# Designing a minibinder against FliW

The target is the flagellar assembly factor FliW from Hydrogenimonas.

Target sequence: MEYKAVLPIFGFDGCERVSLEQIDDIFFRMENLDDKSLPSFTLVMPTALRDDYNFDIPDHVVQKLQIENPEDVKVLNIMILNTPIETSHVNFMAPLLFNTKKGLMGQFVIEPKEGQNFGIADKLGDYIAKEDIS

Starting binder sequence: SLRRFYNRKYREVLVMKVNTEFAKGQGGLSEEASNKYLKKLDKALEKLKEKFEELFEKYGDTDEGEEKFKEFVEKVFEELKQ

A model of the two together, with the target as the first chain:
């Protein structure tokens, strides 16, 4: 499915149109549609890794993404797949939000509250072992 | 406040860095261009920290310090686009 980036992917303002493809139950691939020299990304569903990934979406992000219902928003995190998979890393600090009804997406940086800490490059292995029971 | 704005902008540059590092490892971005950009991002992080410490010492955690830091951040971010 194609999405328009209405909030930039940090460092890559030229990524204005992207495609999102599900690879399996928990992994996605995001490709740039405008310029082949711009990056593609592997993304992961945070709910597959942890059950405590809650954050407030700032009003300006809600407005830019035209979010009307929480059900219309898909949350995905940029990651890098390594072998073995436990050595992969994921960015929980700056999620990607996809409005699946409007075809809009963006990245924002979570402002932590009350000592809340979401890692910028967490090891996947720290979450796979913890998520064996969920 | 100056500290809160600094922390936000510093984190934004860290995310630019991580996005670049993860993209480099997944293809679609040249190794040479990525490494050059990563060096610029590392320099930007240093500049932001040094300027924050200077302004915090001079102005404290004030709106005036924040406004001067915003002017500096605009310059740094414009340089990153080059």
């Amino acid at each position: 499915m194609e999405y328009k980036a209405v909030l930039p992917i940090f460092g890559f303002d030229g990524c204005e149109r992207v495609s999102l493809e599900q690879i399996d139950d928990i992994f996605f691939r995001m490709e740039n549609l405008d310029d082949k020299s711009l990056p593609s990304f592997t993304l992961v569903m945070p709910t597959a890794l942890r059950d405590d990934y809650n954050f407030d979406i700032p009003d300006h992000v809600v407005q830019k993404l035209q979010i009307e219902n929480p059900e219309d928003v898909k949350v995905l995190n940029i990651m890098i797949l390594n072998t073995p998979i436990e050595t992969s890393h994921v960015n929980f600090m700056a999620p990607l939000l996809f409005n699946t009804k409007k075809g809009l997406m963006g990245q924002f940086v979570i402002e932590p509250k009350e000592g809340q800490n979401f890692g910028i490059a967490d090891k996947l292995g720290d979450y796979i072992a913890k998520e064996d029971i969920s | 406040s100056l500290r809160r704005f600094y922390n936000r902008k510093y984190r934004e540059v860290l995310v630019m860095k991580v996005n670049t590092e993860f993209a480099k490892g997944q293809g679609g971005l040249s190794e040479e261009a990525s490494n050059k950009y990563l060096k610029k991002l590392d320099k930007a992080l240093e500049k932001l920290k040094e300027k924050f410490e200077e302004l915090f010492e001079k102005y404290g955690d004030t709106d005036e310090g924040e406004e001067k830091f915003k002017e500096f951040v605009e310059k740094v971010f414009e340089e990153l686009k080059q």

All structures and binding effects described here are computed predictions, and none has been measured.

## T20M

Binder Thr20 sits on helix 1, where it only grazes the target's Phe12. Replacing it with methionine is predicted to be harmful, and the starting design remains the running best.

The longer side chain does reach Phe12, but binder Leu29 loses its own contact with that ring, and binder Tyr37 comes away from target Gly11. Methionine may be competing for space that its neighbors already use well. A new contact has to be weighed against those it displaces.

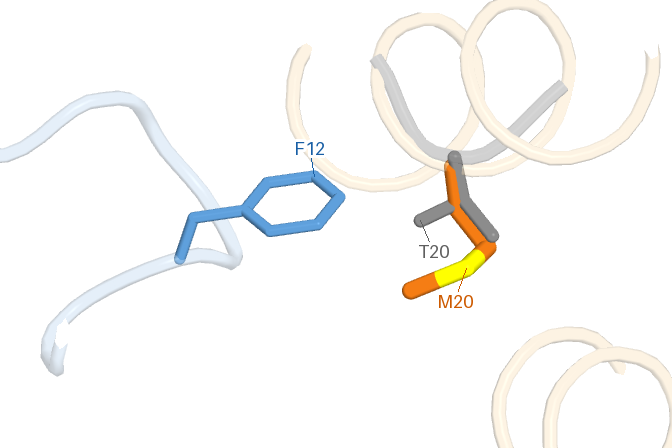
Binder mutation T20M beside target Phe12, with the old side chain in gray, the new one in orange and target residues in blue. Each close-up shows one of several predicted models, with close polar atoms joined by dashes; some don't hold up in repeat predictions, and the text doesn't count them.

## G28M

Gly28 lies in the binder loop after helix 1 and makes only glancing contact with the target's Ser37, Leu38 and Pro39. With methionine here, predicted affinity increases, and this variant becomes the running best.

Met28 rests against target Pro39 and Ser40. Elsewhere, binder Gln26 gains a hydrogen bond to the backbone of target Leu81, while binder Val15 loses contact with target Val109. Glycine has no side chain and leaves a loop flexible, so the gain plausibly comes from covering unused surface and steadying the loop.

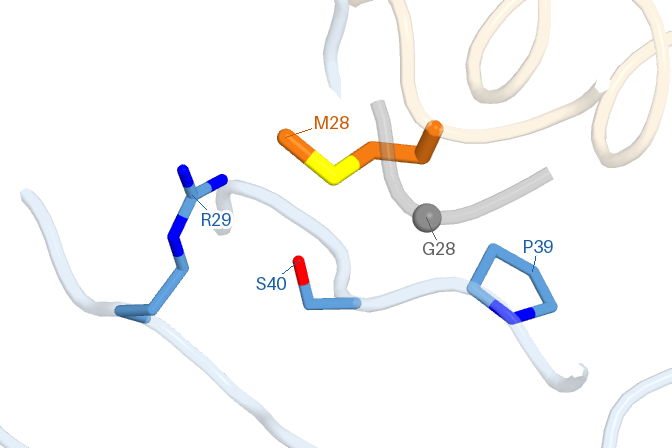
G28M shown with target Arg29, Pro39 and Ser40.

## A23Y

On binder helix 1, the methyl group of Ala23 lies against the target's Pro39 and Phe41. Predicted binding is greatly reduced when it becomes tyrosine, so alanine stays.

The variant cannot be placed reliably on the target, leaving no new contacts to interpret. The likely problem is size: where a helix approaches its partner closely enough for alanine to touch, an aromatic ring may have nowhere to go.

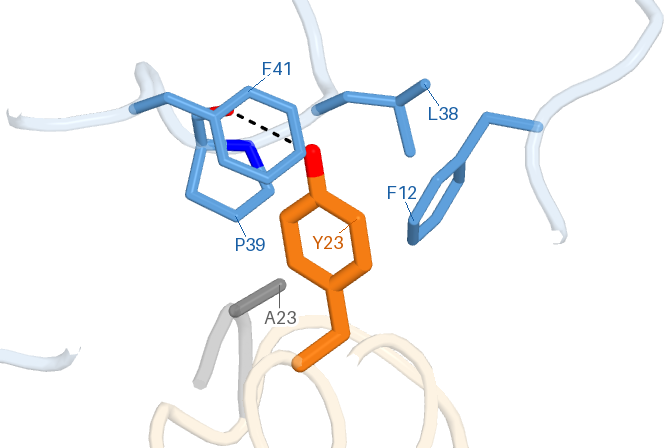
A23Y amid target Phe12, Leu38, Pro39 and Phe41.

## F22H

Binder Phe22, also on helix 1, nestles among the target's Ile78, Met79, Ile80, His89, Val90 and Ala121. A histidine in its place is expected to hurt badly, and the running best is unchanged.

His22 forms a hydrogen bond to the backbone of target Ser40 and touches Phe41 and Ile80, leaving most of the original site behind. The binder's Gln26 also loses its bond to target Leu81, and its Leu29 leaves target Pro39. This largely nonpolar site probably needs a hydrophobic ring, and histidine, though aromatic, is smaller and more polar.

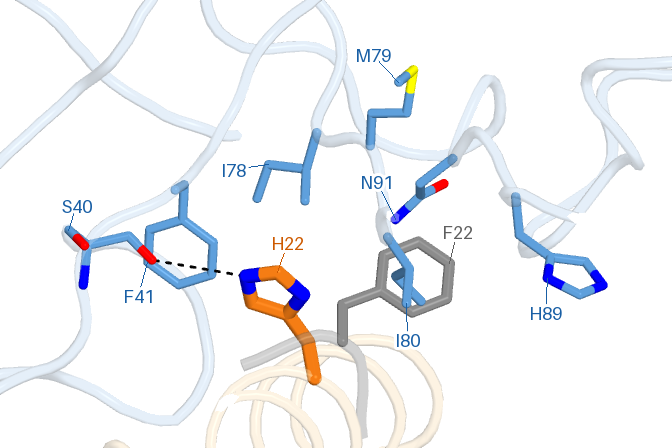
F22H with nearby target residues, including Ser40, Phe41, Ile78, Ile80 and His89.

## N19K

From binder helix 1, Asn19 hydrogen-bonds to the target's Gln107 and to the backbone of Phe10, while lying against Phe12. Predicted affinity decreases sharply with lysine, and the mutation is dropped.

No dependable binding arrangement emerges for this variant. Lysine is longer than asparagine and positively charged, so it would probably be hard to accommodate in a confined space lined with aromatic rings.

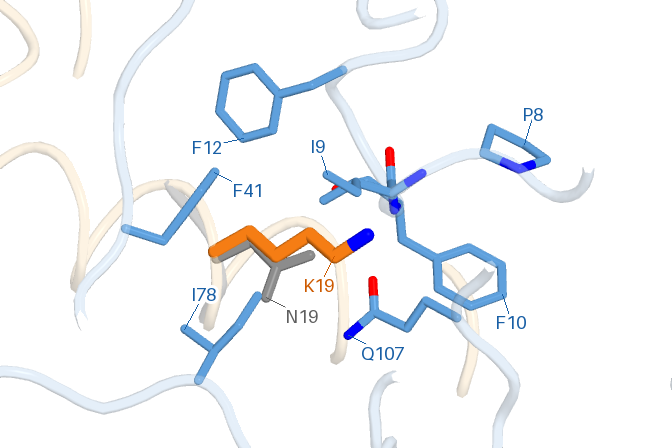
N19K, with the variant overlaid on the earlier design's pose, near target Phe10, Phe12, Phe41 and Gln107.

## Q26P

Near the end of binder helix 1, Gln26 donates a hydrogen bond to the backbone of target Leu81. Proline at this position is predicted to be harmful and is not kept.

Pro26 merely skims target Ser37, Leu38 and Pro39. Binder Lys24 gains a main-chain hydrogen bond with target Ser40, but binder Leu29 loses contact with target Phe12. Proline restricts the backbone and lacks the amide hydrogen that a helix uses, so it may reshape the end of the helix and shift the following loop.

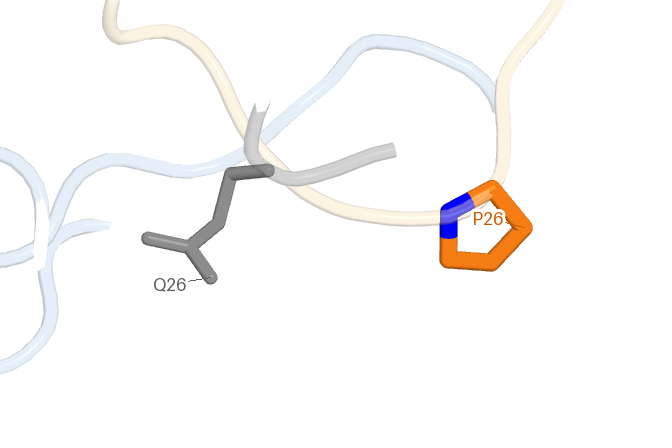
Q26P, with the old binder overlaid on the new pose and no target residue near enough to be drawn.

## L29K

Leu29, in the binder loop, lies against both Phe12 and Pro39 of the target. Changing it to lysine greatly reduces predicted binding, so leucine is retained.

Lys29 does little more than brush target Ser37. Although binder Glu12 gains a contact with target Val109, binder Phe22 loses its hold on target His89, Val90 and Ala121. Leucine appears to act as a hydrophobic anchor that also helps seat helix 1, a role for which a flexible, charged side chain is poorly suited.

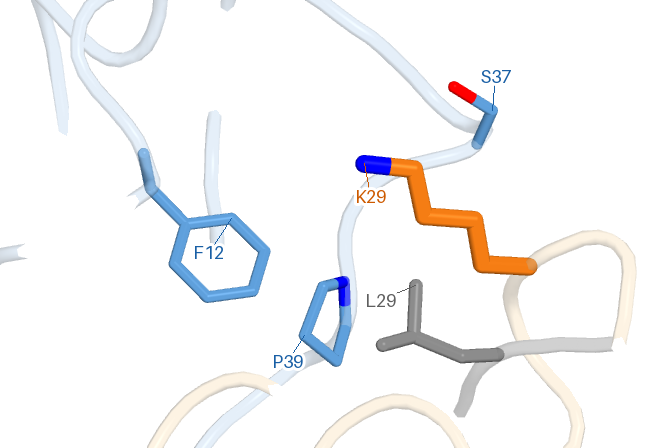
L29K next to target Phe12, Ser37 and Pro39.

## M28T

The methionine introduced at binder position 28 touches the target's Pro39 and Ser40. Exchanging it for threonine is predicted to be helpful, and this variant takes over as the running best.

Thr28 keeps those contacts and adds a hydrogen bond to the backbone of Ser40. Threonine offers a methyl group for packing and a hydroxyl for hydrogen bonding, a combination that seems to suit this stretch of target loop. Its short, branched side chain also has less freedom to lose on binding than methionine's.

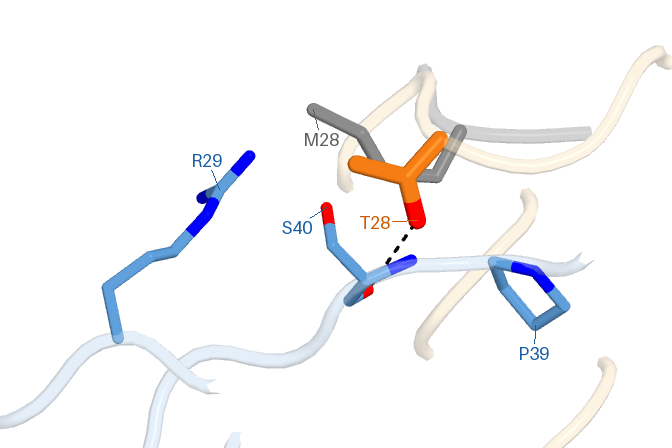
M28T shown with target Arg29, Pro39 and Ser40.

## R11F

Arg11, on binder helix 1, stretches across the target's Met93, Val109 and Pro112. With phenylalanine in its place, predicted affinity decreases, and the running best keeps arginine.

Phe11 still touches Met93 and Val109, and it trades Pro112 for Ile120. These contacts do not clearly explain the loss. One possibility is that arginine can lay its carbon chain over the nonpolar surface while keeping its charged tip near water and the target's acidic Glu111, which a rigid, neutral ring cannot imitate.

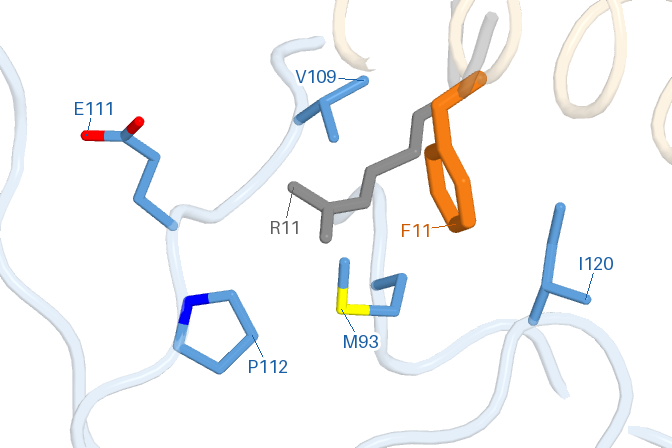
R11F among target Met93, Val109, Glu111, Pro112 and Ile120.

## F22I

Binder Phe22 still occupies the site formed by target Ile78, Met79, Ile80, His89, Val90 and Ala121. This variant substitutes isoleucine, which is expected to hurt and is not carried forward.

Ile22 reaches only target Phe41 and Ile80. The binder's Gln26 shifts its hydrogen bond from the backbone of target Leu81 to that of Ser40, and Thr28 loses Ser40 altogether. New contacts from binder Glu12 to target Val109 and from binder Ala23 to target Phe12 do not compensate. The predicted loss is smaller than with histidine, suggesting that nonpolar character helps but that the site also needs phenylalanine's size and flat shape.

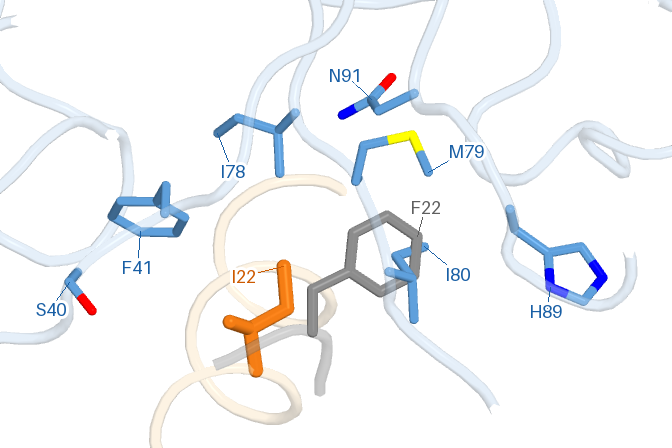
F22I with nearby target residues, including Phe41, Ile78, Met79, Ile80 and His89.

## N19Y

In the running best, binder Asn19 bonds to target Gln107 and the Phe10 backbone, and it touches both Phe12 and Phe41. Tyrosine here is predicted to be very harmful, so the mutation is discarded.

As with lysine, the modelled binder finds no trustworthy position on the target. Tyrosine is uncharged and could in principle pair well with aromatic neighbors, so excess size is the simplest explanation covering both variants.

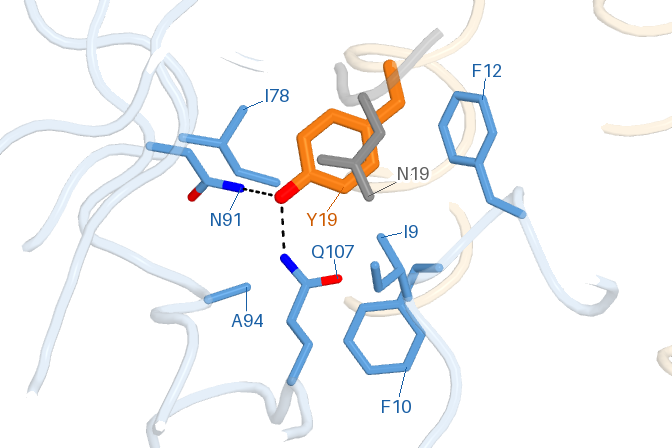
N19Y surrounded by target residues, including Phe10, Phe12, Ile78 and Gln107.

## K81Y

Lys81, near the end of binder helix 3, has only a faint contact with the target's Asp13. Predicted binding is essentially unchanged with tyrosine, and the running best stays as it is.

Tyr81 lies against target Gly11 and Asp13 and hydrogen-bonds to the Gly11 backbone. The contacts alone do not explain why no gain follows. At the rim of an interface, such interactions may do little more than replace those with water.

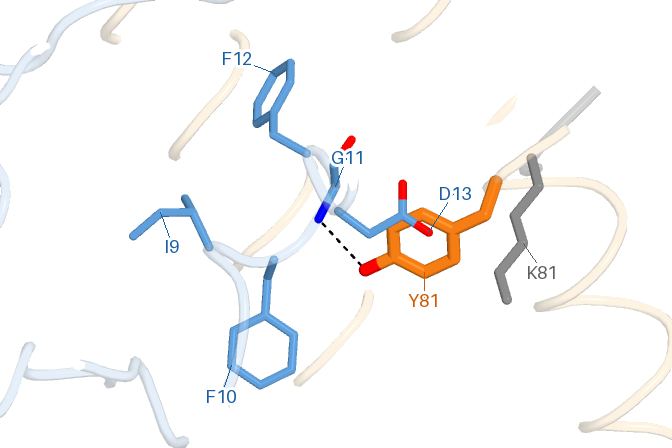
K81Y alongside the target loop from Ile9 to Asp13.

## R4M

Early in binder helix 1, Arg4 lies against the target's Glu111 and forms a salt bridge with it. Mutation to methionine is predicted to be harmless, but it offers no advantage and is not adopted.

Met4 makes no lasting contact with the target. Instead, binder Arg11 forms a salt bridge with Glu111. The second arginine may be compensating for the first, so this variant does not show that the charge pairing itself is dispensable.

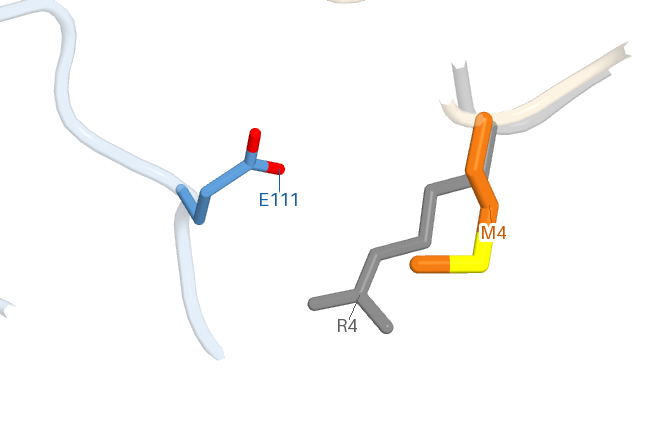
R4M near target Glu111.

## N19L

Binder Asn19, bonded to target Gln107 and the Phe10 backbone and flanked by Phe12 and Phe41, now becomes leucine. Predicted affinity stays about the same, and asparagine remains in the running best.

Leu19 cannot make those hydrogen bonds, but it fits against target Phe41 and Ile78. Elsewhere, binder Val15 gains contact with target Met93, binder Gln26 touches target Ile80, and binder Lys81 forms a salt bridge with target Asp13. Leucine is close to asparagine in size and shape. Taken with lysine and tyrosine, it suggests that fitting the space matters most here, and that other contacts can replace the hydrogen bonds.

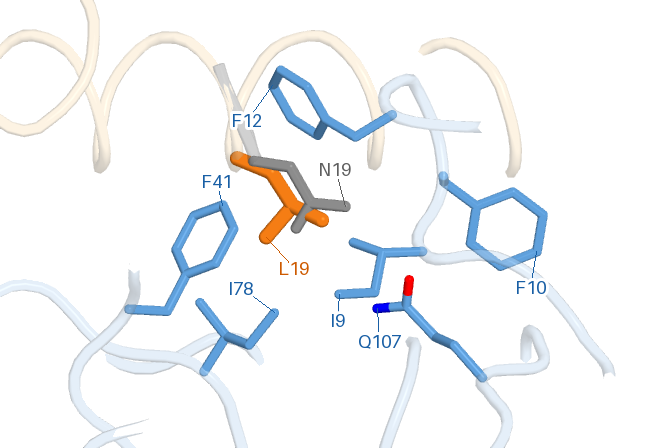
N19L with nearby target residues, including Phe10, Phe12, Phe41, Ile78 and Gln107.

## Q26S

Binder Gln26, which reaches the backbone of target Leu81 with a hydrogen bond, is shortened to serine. The mutation is expected neither to help nor to hurt, and glutamine is kept.

Ser26 only just meets target Ile80, and binder Phe22 loses its contact with target Ala121. The bond to Leu81 therefore seems to contribute little. This supports the inference that proline's predicted penalty comes from its effect on the backbone.

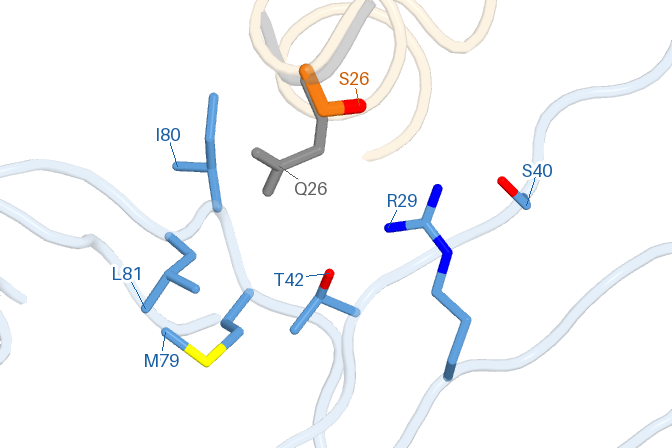
Q26S with nearby target residues, including Arg29, Thr42, Ile80 and Leu81.

## V18A

Val18, on binder helix 1, sits against the target's Ile120. Trimming it to alanine reduces predicted binding, so valine stays.

Ala18 still touches Ile120, and the pattern of contacts gives no direct explanation. Alanine presents less nonpolar surface than valine, however, so it probably covers the isoleucine less fully.

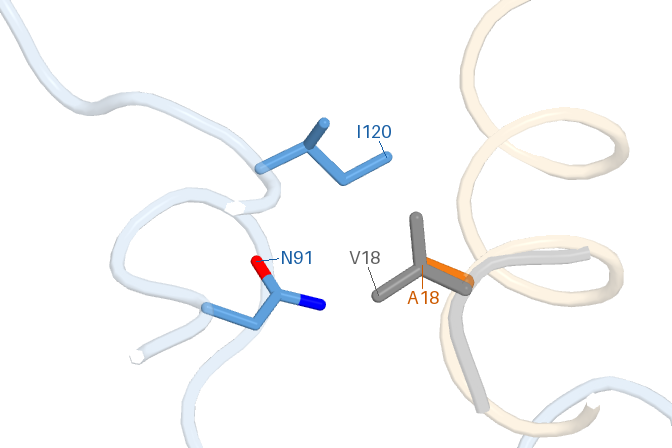
V18A beside target Asn91 and Ile120.

## K81Q

Binder Lys81, only loosely in touch with target Asp13, is changed to glutamine. Predicted binding is about unchanged, and the running best is not replaced.

Gln81 forms a hydrogen bond to Asp13. As with tyrosine, a more definite contact brings no predicted benefit, which is consistent with a tolerant, water-exposed position.

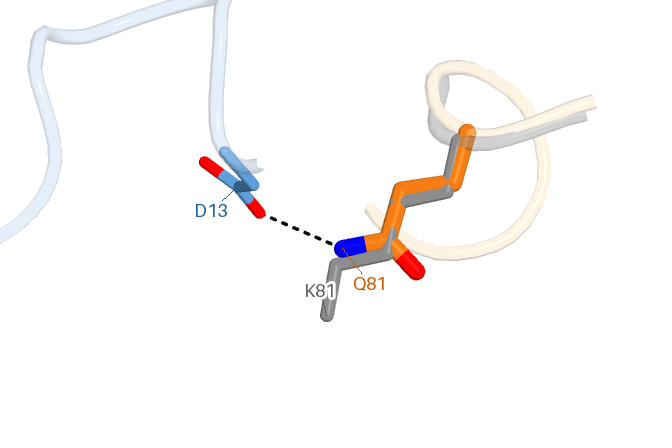
K81Q next to target Asp13.

## The resulting design

The best design overall differs from the start only by G28T, reached through G28M and then M28T. Its predicted affinity is higher than the starting binder's, and its interface is modelled with confidence.

Final binder sequence: SLRRFYNRKYREVLVMKVNTEFAKGQGTLSEEASNKYLKKLDKALEKLKEKFEELFEKYGDTDEGEEKFKEFVEKVFEELKQ

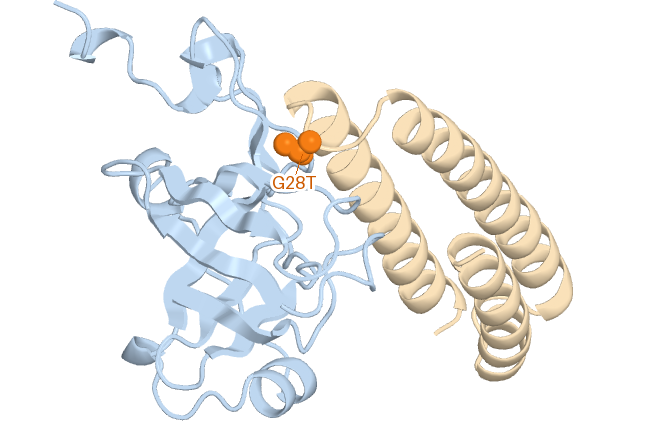
The whole final complex, with the target in pale blue, the binder in pale orange and the changed side chain, Thr28, as orange spheres.

## What FliW wants from a binder

The predictions favor a binder whose helix 1 and following loop carry the interface. On the helix, they favor phenylalanine at position 22 for the site around target Ile78, Ile80 and Val90, and valine over alanine at 18, against target Ile120. Position 19 suits a compact side chain, either asparagine or leucine, and position 23 suits a small one such as alanine. Arginine is preferred to phenylalanine at 11. Binder Glu12, Val15, Met16 and Tyr37 also contact the target's loop around Phe10 and Gly11, but their importance is untested.

In the binder loop, the predictions favor hydrophobic leucine at 29, against target Phe12 and Pro39, and threonine at 28, where it can both pack and bond to the backbone of target Ser40. Binder positions 4 and 81 tolerate the substitutions tried, and 26 accepts serine.

The changes to avoid in the binder are long or bulky side chains at 19 and 23, methionine at 20, smaller or more polar residues at 22, proline at 26 and lysine at 29.